# Interface replacements in an antibody Fv against a DUF2922 protein

The target is a DUF2922 domain-containing protein from Lactobacillales.

Target sequence (residues cited without a prefix): MLKIKYENGGGTESIEYKSAADFLANQRLEVPDLEDYYKIVDVTLDGKPVELKDKTIIGLYKKFDNEDD

Starting Fv (heavy chain H: and light chain L:, each numbered sequentially): VH: EVQLVESGGGLVKPGGSLKLSCTASGFNLDKKSMSWVRQTPEKRLEWVAFIPGPDDETYYPDTVKGRFTISRDNAENTLYLQMSSLKSEDTAIYYCARIRLFSFSYWGLGTTLTVSS VL: DIQMTQSPSSLSASLGGRVTITCKASQDIDDILAWYQHKPGKGPRLLIHYASTLQPGIPSRFSGSGSGRDYSFSISNLEPEDVATYYCLQMEEGPSFGAGTKLELK

Co-folded model of the target and the binder:
């Protein structure tokens, strides 16, 4: 379970995915749930914090895309 | 279904002006990163304008800076490229493109500009 | 400015064959590299982003690899629909494209 708290300029919102793979698949859609520039406030995978150098949705995408190799 | 449809191309003399349009459907242009990219007669691809989300700041390569202006009208869901002081080197097919995942992820079919005496 | 050197400029290959196209960046681009297919009368089509990640709906016979400055793109089991011009793109700093590779079938 991937849980993301993010800011989209209008406030803090939350979204969940079954897995990192489901998040990646959604971001590859023509109209994904999340924009690349959204800032990440907090993110956990299966209850564990995810460490990010770039605290944005695109930063999270790149981290998991590299690991999904 | 996401679609981008360019229009407004044509034949213009050097020093002239022309405004291109790109109407989006299947998503809203508001706060989305968009670009204009052109293909020259030599088949080279070059970006010529960029408007990032969420802001409306605009960016241009030196080759067109001061002559080209990208803008959008959210009410019409349309992206524009205003071109002035046109040169023969600006002859190209102009594409509207959506930027995601550090890529030009969706492109229109293009509209052709010819700058000729 | 980051220059992309794409090789070769043209290729001719047989149906069912395999081709490889390369792009070399003038500096490290941290895998921020995409591959496009372009056919006349259509807009370019994104095939691969982040050097190796296939776009949804792109056949697995297309592949990408590489890191740092050196990147490769391959098509296996060539089909008639693969006749096109292919471009690499870096987006680490201000976008720049390779010069393109025209693919023809024998």
């Amino acid at each position: 379970m991937l849980k993301i708290k993010y800011e989209n300029g209008g406030g803090t919102e939350s979204i969940e995915y079954k897995s990192a793979a489901d998040f990646l698949a959604n971001q590859r859609l023509e109209v994904p749930d999340l924009e690349d520039y959204y800032k990440i406030v907090d993110v956990t995978l299966d209850g564990k914090p995810v460490e990010l150098k770039d605290k944005t949705i695109i930063g999270l995408y790149k981290k998991f895309d590299n690991e999904d190799d | 279904e996401v679609q981008l449809v360019e229009s407004g191309g044509g034949l213009v003399k050097p020093g002239g002006s022309l405004k291109l349009s790109c109407t989006a459907s299947g998503f809203n242009l508001d706060k989305k990163s968009m670009s204009w990219v052109r293909q020259t007669p030599e088949k080279r691809l070059e970006w010529v304008a960029f408007i990032p989300g969420p802001d409306d700041e605009t960016y241009y390569p030196d080759t067109v800076k001061g002559r080209f202006t990208i803008s959008r009208d959210n009410a019409e869901n349309t992206l524009y490229l205003q071109m002035s002081s046109l040169k023969s080197e600006d002859t190209a097919i102009y594409y509207c493109a959506r930027i995601r995942l550090f890529s030009f992820s969706y492109w229109g079919l293009g509209t052709t500009l010819t700058v000729s005496s | 400015d980051i220059q992309m050197t794409q090789s070769p400029s043209s290729l001719s290959a047989s149906l069912g064959g395999r081709v490889t196209i390369t792009c070399k960046a003038s500096q490290d681009i941290d895998d921020i590299l995409a591959w496009y297919q372009h056919k006349p009368g259509k807009g370019p089509r994104l095939l691969i982003h982040y050097a190796s990640t296939l776009q949804p709906g792109i056949p697995s016979r297309f592949s990408g690899s590489g890191s740092g400055r050196d990147y490769s793109f391959s098509i296996s089991n060539l089909e008639p629909e693969d006749v096109a011009t292919y471009y690499c793109l870096q987006m680490e700093e201000g976008p720049s494209f390779g010069a393109g590779t025209k693919l023809e079938l024998k």

All structures and binding outcomes described here come from computation rather than measurement.

## 1. H:Leu101Val + L:His49Glu

H:Leu101 in CDR-H3 rests against target Ile58 and Tyr61 and hydrogen-bonds through its backbone to Asp36. Framework residue L:His49 contacts and hydrogen-bonds to Tyr61. Predicted binding is greatly reduced relative to the starting design, which remains the baseline. The candidate cannot be placed reliably on the target, possibly because both partners of Tyr61 change together.

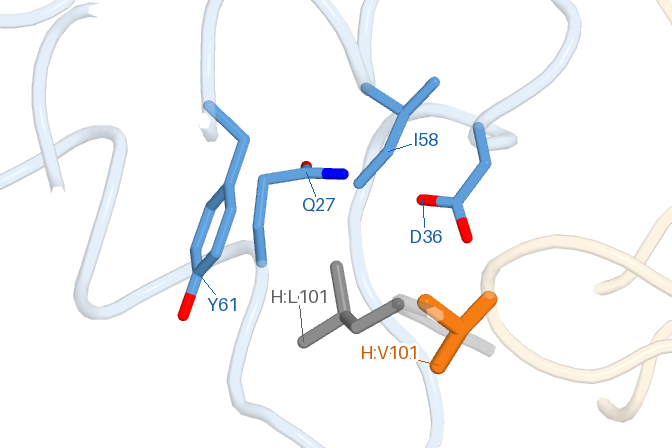
H:Leu101Val, with the old side chain in gray, the new one in orange and target Gln27, Asp36, Ile58 and Tyr61 in blue. The close-ups each come from a single predicted structure, whose polar contacts are dashed; some don't hold up in repeat predictions, and the text doesn't count them.

## 2. H:Lys32His + L:Thr53Gln

H:Lys32 in CDR-H1 forms a salt bridge with Glu35, and L:Thr53 in CDR-L2 hydrogen-bonds to Asp65. The candidate ranks far worse and yields no dependable complex. A mostly neutral histidine may pair poorly with Glu35, and glutamine may be too long beside Asp65.

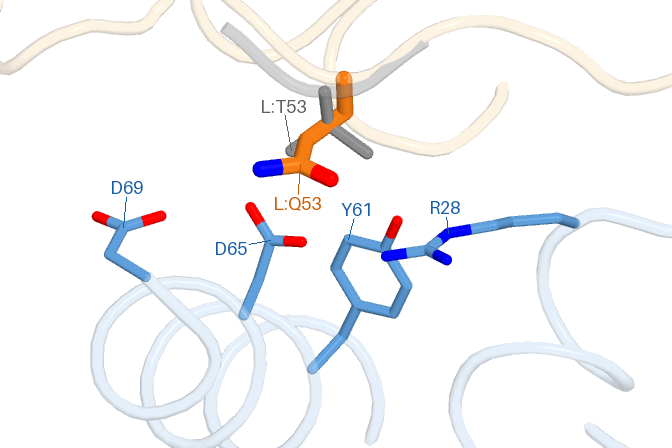
L:Thr53Gln with target Arg28, Tyr61, Asp65 and Asp69.

## 3. H:Gly26Glu

H:Gly26 in CDR-H1 only grazes Val31. Predicted binding is essentially unchanged, and the replacement is not kept. Glutamate remains just as peripheral, which probably explains the tolerance. Elsewhere, the H:Lys31 backbone gains a hydrogen bond to Tyr37.

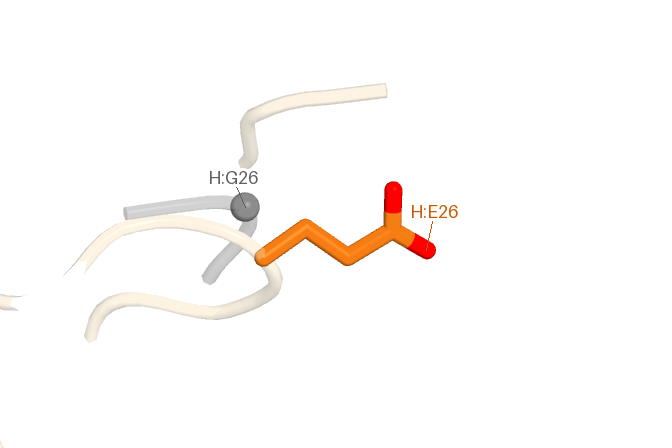
H:Gly26Glu, with no target residue near enough to be drawn.

## 4. H:Lys31Ile + H:Pro54Asp

H:Lys31 in CDR-H1 brushes Tyr37, while H:Pro54 in CDR-H2 lies against it. The pair ranks about level with the baseline, which stands. H:Asp54 preserves the Tyr37 contact, the backbones of H:Ile31 and H:Gly53 hydrogen-bond to that tyrosine, and H:Arg98 bonds to the Glu30 backbone. These added bonds bring no evident benefit.

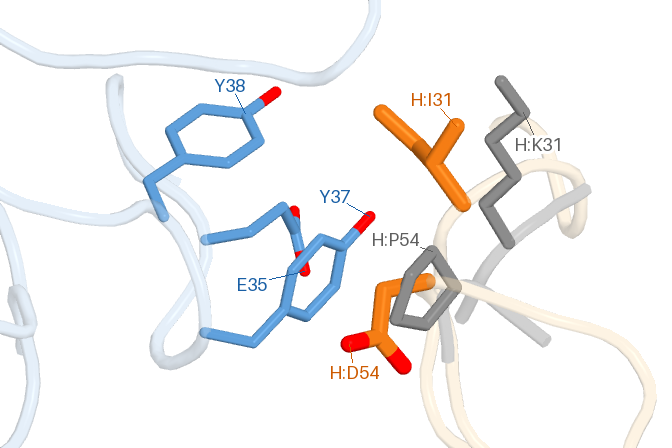
H:Lys31Ile + H:Pro54Asp with target Glu35, Tyr37 and Tyr38.

## 5. H:Tyr106Phe

H:Tyr106 in CDR-H3 sits against Glu30 and hydrogen-bonds to its backbone. Removing the hydroxyl leaves predicted binding about the same, and tyrosine stays. Phenylalanine loses the bond and scarcely reaches Glu30, suggesting that this interaction contributes little.

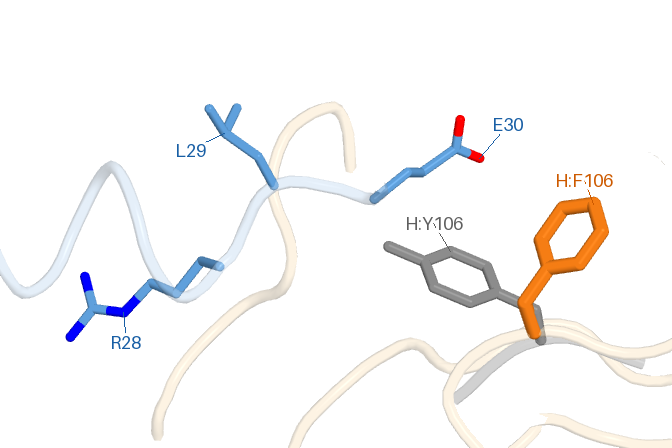
H:Tyr106Phe with target Arg28, Leu29 and Glu30.

## 6. L:Ile32Val + L:Thr53Val

L:Ile32 in CDR-L1 lightly contacts Lys62, and L:Thr53 hydrogen-bonds to Asp65. These replacements are predicted to weaken binding. L:Val32 keeps the faint contact, while L:Val53 loses the bond and, along with H:Leu101, meets Arg28. Valine resembles threonine in shape, so the missing hydroxyl is a plausible cause, though it is not tested alone.

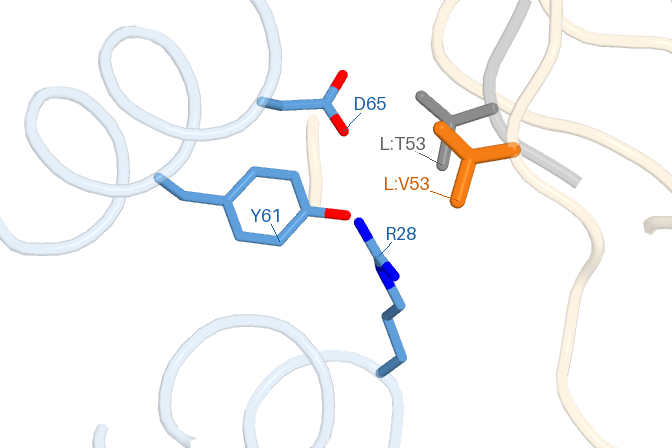
L:Thr53Val with target Arg28, Tyr61 and Asp65.

## 7. H:Tyr106Gly + L:His49Arg

H:Tyr106 contacts Glu30, and L:His49 holds Tyr61 through packing and a hydrogen bond. The combination is expected to reduce affinity sharply, and no reliable binding geometry emerges. Arginine may fit poorly where the compact histidine ring meets Tyr61, and glycine may loosen CDR-H3.

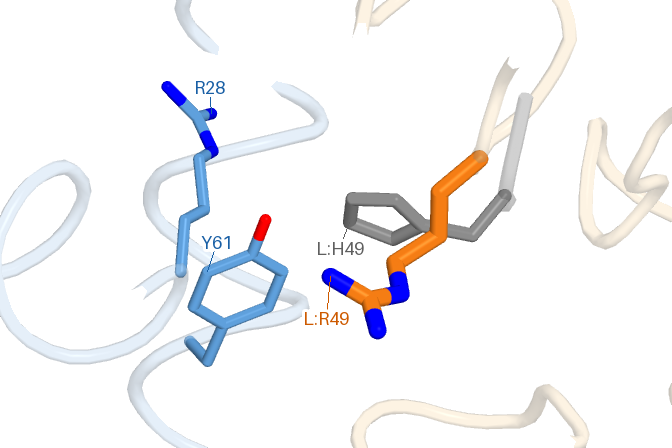
L:His49Arg with target Arg28 and Tyr61.

## 8. L:Tyr50Met

L:Tyr50 in CDR-L2 lies against the helical residues Tyr61 and Lys62. Predicted binding is improved, and this candidate becomes the baseline. Methionine contacts Lys62 and Asp65. Elsewhere, H:Lys31 meets Tyr37, H:Phe102 reaches Lys62, and H:Leu101 exchanges Ile58 for Arg28. A slimmer, more flexible side chain probably lets the neighboring loops settle more favorably on the target.

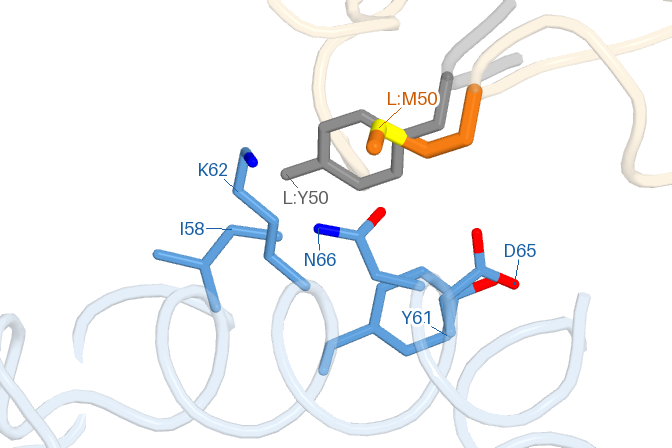
L:Tyr50Met with target Ile58, Tyr61, Lys62, Asp65 and Asn66.

## 9. H:Leu101Pro

H:Leu101 now nestles among Gln27, Arg28 and Tyr61, with its backbone bonded to Asp36. Proline ranks far worse, leaving the binding mode uncertain. It lacks both leucine's reach and a backbone amide hydrogen, so it could disrupt packing, hydrogen bonding and loop shape together.

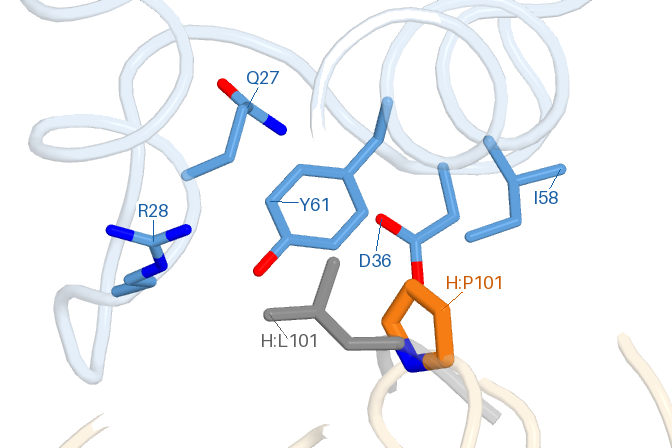
H:Leu101Pro with target Gln27, Arg28, Asp36, Ile58 and Tyr61.

## 10. H:Ser33Asp + H:Pro54Lys

H:Ser33 in CDR-H1 has no persistent target contact, and H:Pro54 rests on Tyr37. The pair is expected to enhance affinity, and both replacements enter the baseline. H:Lys54 maintains the Tyr37 contact, while H:Lys31 trades packing there for a backbone hydrogen bond. However, H:Asp33 approaches the like-charged Asp36, and H:Arg100 loses a salt bridge to that residue. The contacts do not readily explain the gain.

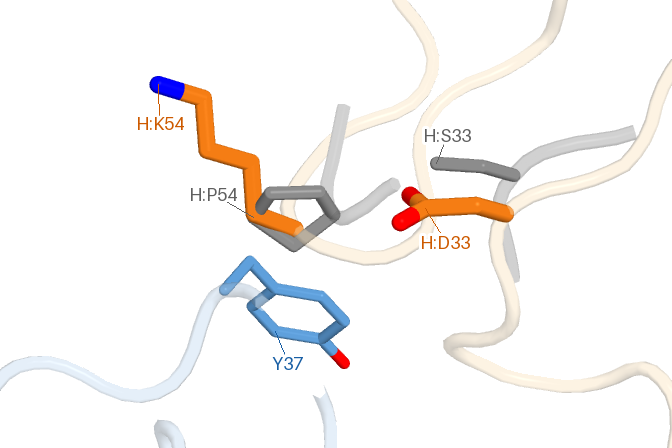
H:Ser33Asp + H:Pro54Lys with target Tyr37.

## 11. H:Phe102Thr + H:Tyr106Lys

In CDR-H3, H:Phe102 contacts Ile58 and Lys62, while H:Tyr106 now only skims Glu30. Predicted binding is effectively unchanged, and neither replacement is adopted. H:Thr102 retains Ile58, H:Lys106 stays marginal, and L:Met50 gains contact with Tyr61. Neither aromatic ring appears essential.

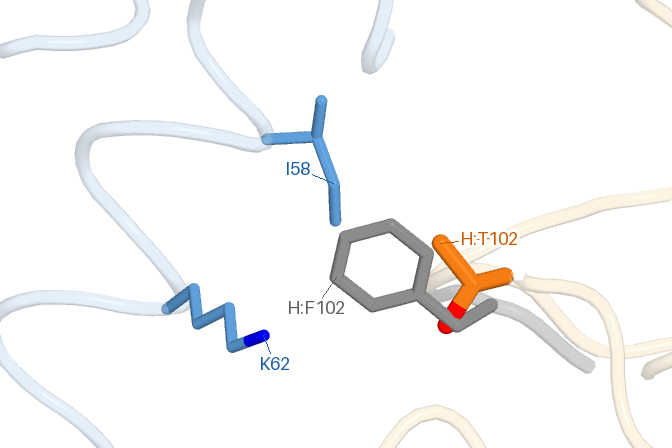
H:Phe102Thr with target Ile58 and Lys62.

## 12. H:Gly53Ser + H:Tyr106Leu

H:Gly53 in CDR-H2 and H:Tyr106 make glancing contacts with Tyr37 and Glu30, respectively. The candidate ranks worse. H:Leu106 disengages, and H:Ser53 presses against Tyr37, which loses its H:Lys54 contact and its hydrogen bond with H:Lys31. Salt bridges form from H:Lys32 to Glu35 and from H:Arg100 to Asp36, but crowding around Tyr37 may outweigh them.

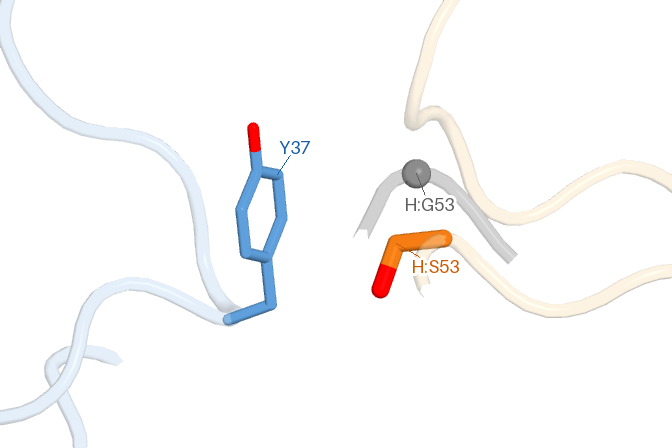
H:Gly53Ser with target Tyr37.

## 13. H:Lys54Asn + H:Arg100Glu

H:Lys54 contacts Tyr37. H:Arg100 in CDR-H3 lies against Pro32 and hydrogen-bonds to the backbones of Gln27 and Leu29. Predicted binding is much reduced, with no trustworthy placement of the Fv. Glutamate cannot donate hydrogen bonds to backbone carbonyls and may be repelled by this acidic target loop, although H:Asn54 could also contribute.

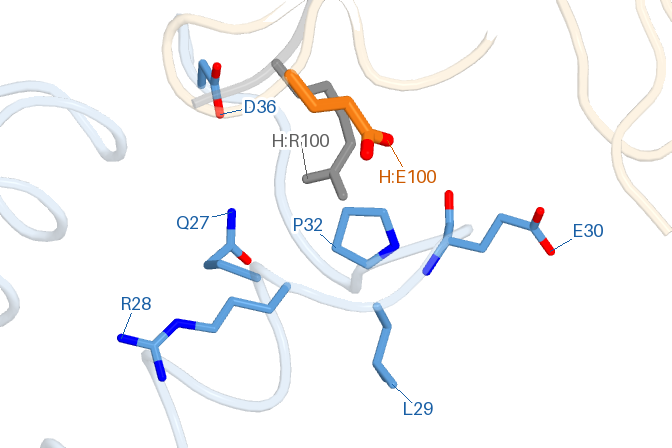
H:Arg100Glu overlaid on the baseline pose, with target Gln27, Leu29, Glu30, Pro32 and Asp36.

## 14. H:Lys54Arg + H:Phe102Asn

H:Lys54 touches Tyr37, and H:Phe102 spans Ile58 and Lys62. The ranking hardly moves, so the baseline is retained. Arginine preserves the Tyr37 contact, whereas asparagine only brushes Asp36, Ile58 and Lys62. The packing supplied by H:Phe102 again seems dispensable.

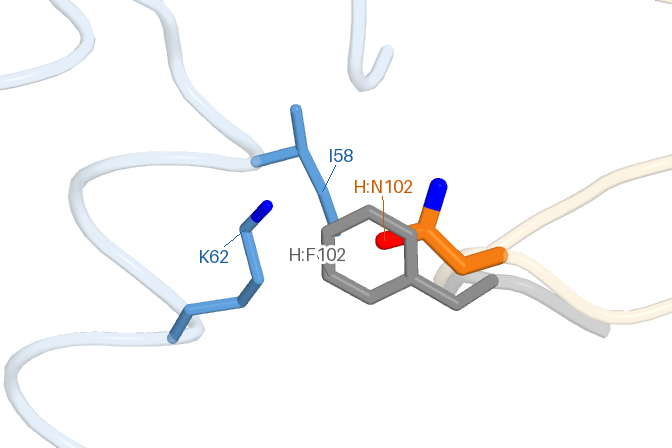
H:Phe102Asn with target Ile58 and Lys62.

## 15. H:Arg100Tyr + L:Met50Pro

H:Arg100 bonds to the Gln27 and Leu29 backbones, and L:Met50 leans on Lys62. Together, the replacements are predicted to weaken binding severely, and the complex is poorly defined. A rigid tyrosine may fail to reproduce those bonds, while proline may distort CDR-L2.

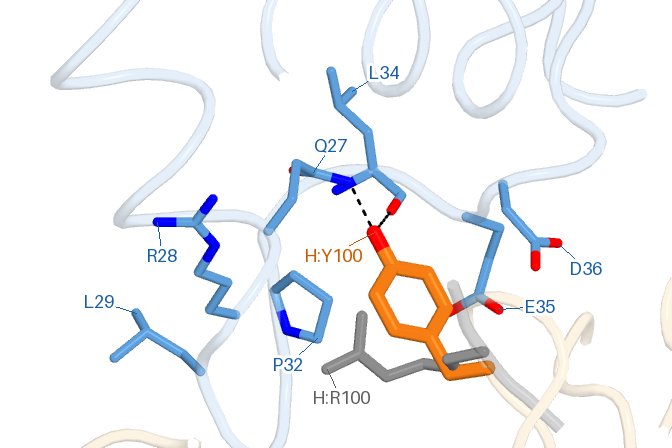
H:Arg100Tyr with target Gln27, Leu29, Pro32, Glu35 and Asp36.

## 16. H:Gly53Pro + H:Arg98Thr

H:Gly53 sits at the edge of Tyr37, and H:Arg98 in CDR-H3 forms a salt bridge with Glu35. Predicted binding is reduced. H:Thr98 makes no lasting contact, although H:Lys31 and H:Lys32 engage Glu35. H:Pro53 abuts Tyr37, and the H:Lys31 backbone bond disappears, as it does with H:Ser53. Either crowding at Tyr37 or loss of the arginine could be responsible.

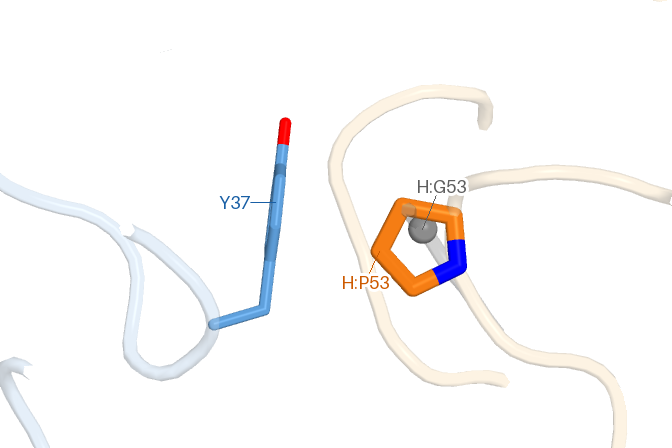
H:Gly53Pro with target Tyr37.

## 17. H:Arg100Gln + H:Phe102Ser

H:Arg100 contacts Pro32 and bonds to the Gln27 and Leu29 backbones, while H:Phe102 covers Ile58 and Lys62. The candidate ranks better and becomes the baseline. Glutamine keeps the backbone bonds, and serine only grazes Asp36 and Ile58. H:Leu101 regains Ile58, H:Lys32 pairs with Glu35, and H:Arg98 switches from Glu35 to the Glu30 backbone. A neutral donor apparently suffices at H:100, and the smaller side chains may together let CDR-H3 seat better.

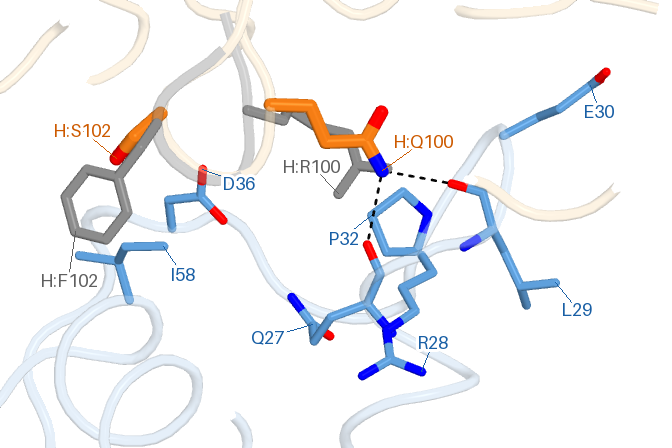
H:Arg100Gln + H:Phe102Ser with target Gln27, Leu29, Pro32, Asp36 and Ile58.

## 18. H:Asp33Tyr + L:Thr53Glu

H:Asp33 makes slight contact with Tyr37, and L:Thr53 hydrogen-bonds to Asp65. The pair is expected to reduce affinity greatly and is not kept. H:Tyr33 settles against Tyr37. L:Glu53 gains a salt bridge to Arg28 and a hydrogen bond to Tyr61, but lies close to Asp65. Meanwhile, L:His49 loses its Arg28 contact and Tyr61 bond, and L:Met50 loses Ile58. Charge repulsion and competition with the histidine are plausible causes, though H:Tyr33 may share responsibility.

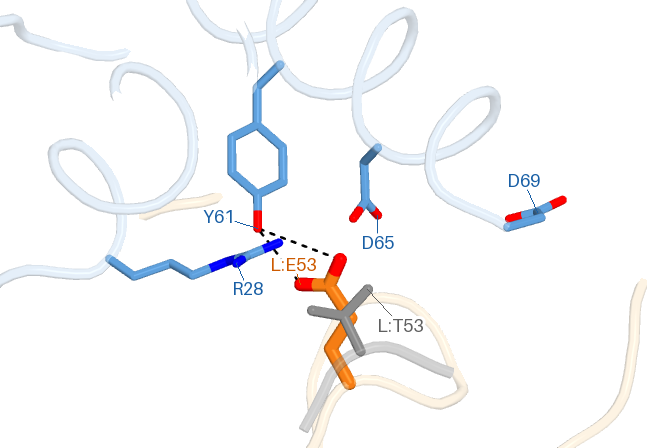
L:Thr53Glu with target Arg28, Tyr61, Asp65 and Asp69.

## Final design and target preferences

Candidate 17 is the best design overall and ranks far better than the start, with a confidently predicted interface. It carries H:Ser33Asp + H:Pro54Lys + H:Arg100Gln + H:Phe102Ser + L:Tyr50Met.

Final sequence: VH: EVQLVESGGGLVKPGGSLKLSCTASGFNLDKKDMSWVRQTPEKRLEWVAFIPGKDDETYYPDTVKGRFTISRDNAENTLYLQMSSLKSEDTAIYYCARIQLSSFSYWGLGTTLTVSS VL: DIQMTQSPSSLSASLGGRVTITCKASQDIDDILAWYQHKPGKGPRLLIHMASTLQPGIPSRFSGSGSGRDYSFSISNLEPEDVATYYCLQMEEGPSFGAGTKLELK

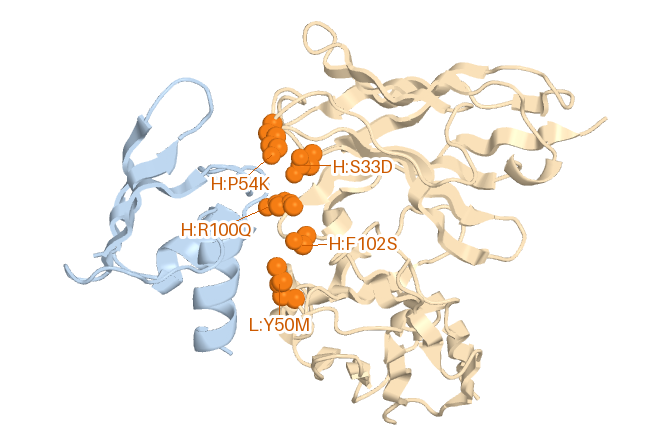
The whole final complex, with the target in pale blue, the binder in pale orange and side chains that differ from the start as orange spheres.

The predictions favor a hydrophobic leucine at H:101, fitted among Gln27, Arg28, Ile58 and Tyr61 with its backbone free to bond to Asp36. They also prefer flexible methionine to tyrosine at L:50, beside Lys62. Single replacements support both points.

The remaining preferences rest mostly on paired replacements and are less certain. They point to histidine at L:49 for Tyr61, a small hydroxyl-bearing residue at L:53 for Asp65, and a flexible hydrogen-bond donor such as glutamine at H:100 for the Gln27 and Leu29 backbones. Basic residues at H:32 and H:98 suit the loop bearing Glu30 and Glu35, while glycine at H:53 leaves room for Tyr37. H:54 and H:102 accept varied side chains, and H:106 tolerates phenylalanine or lysine.

The predictions disfavor proline at H:101, added bulk at H:53, and glutamate at H:100, L:49 or L:53. They favor preserving the fit around Tyr61 and Tyr37 over adding salt bridges at its expense.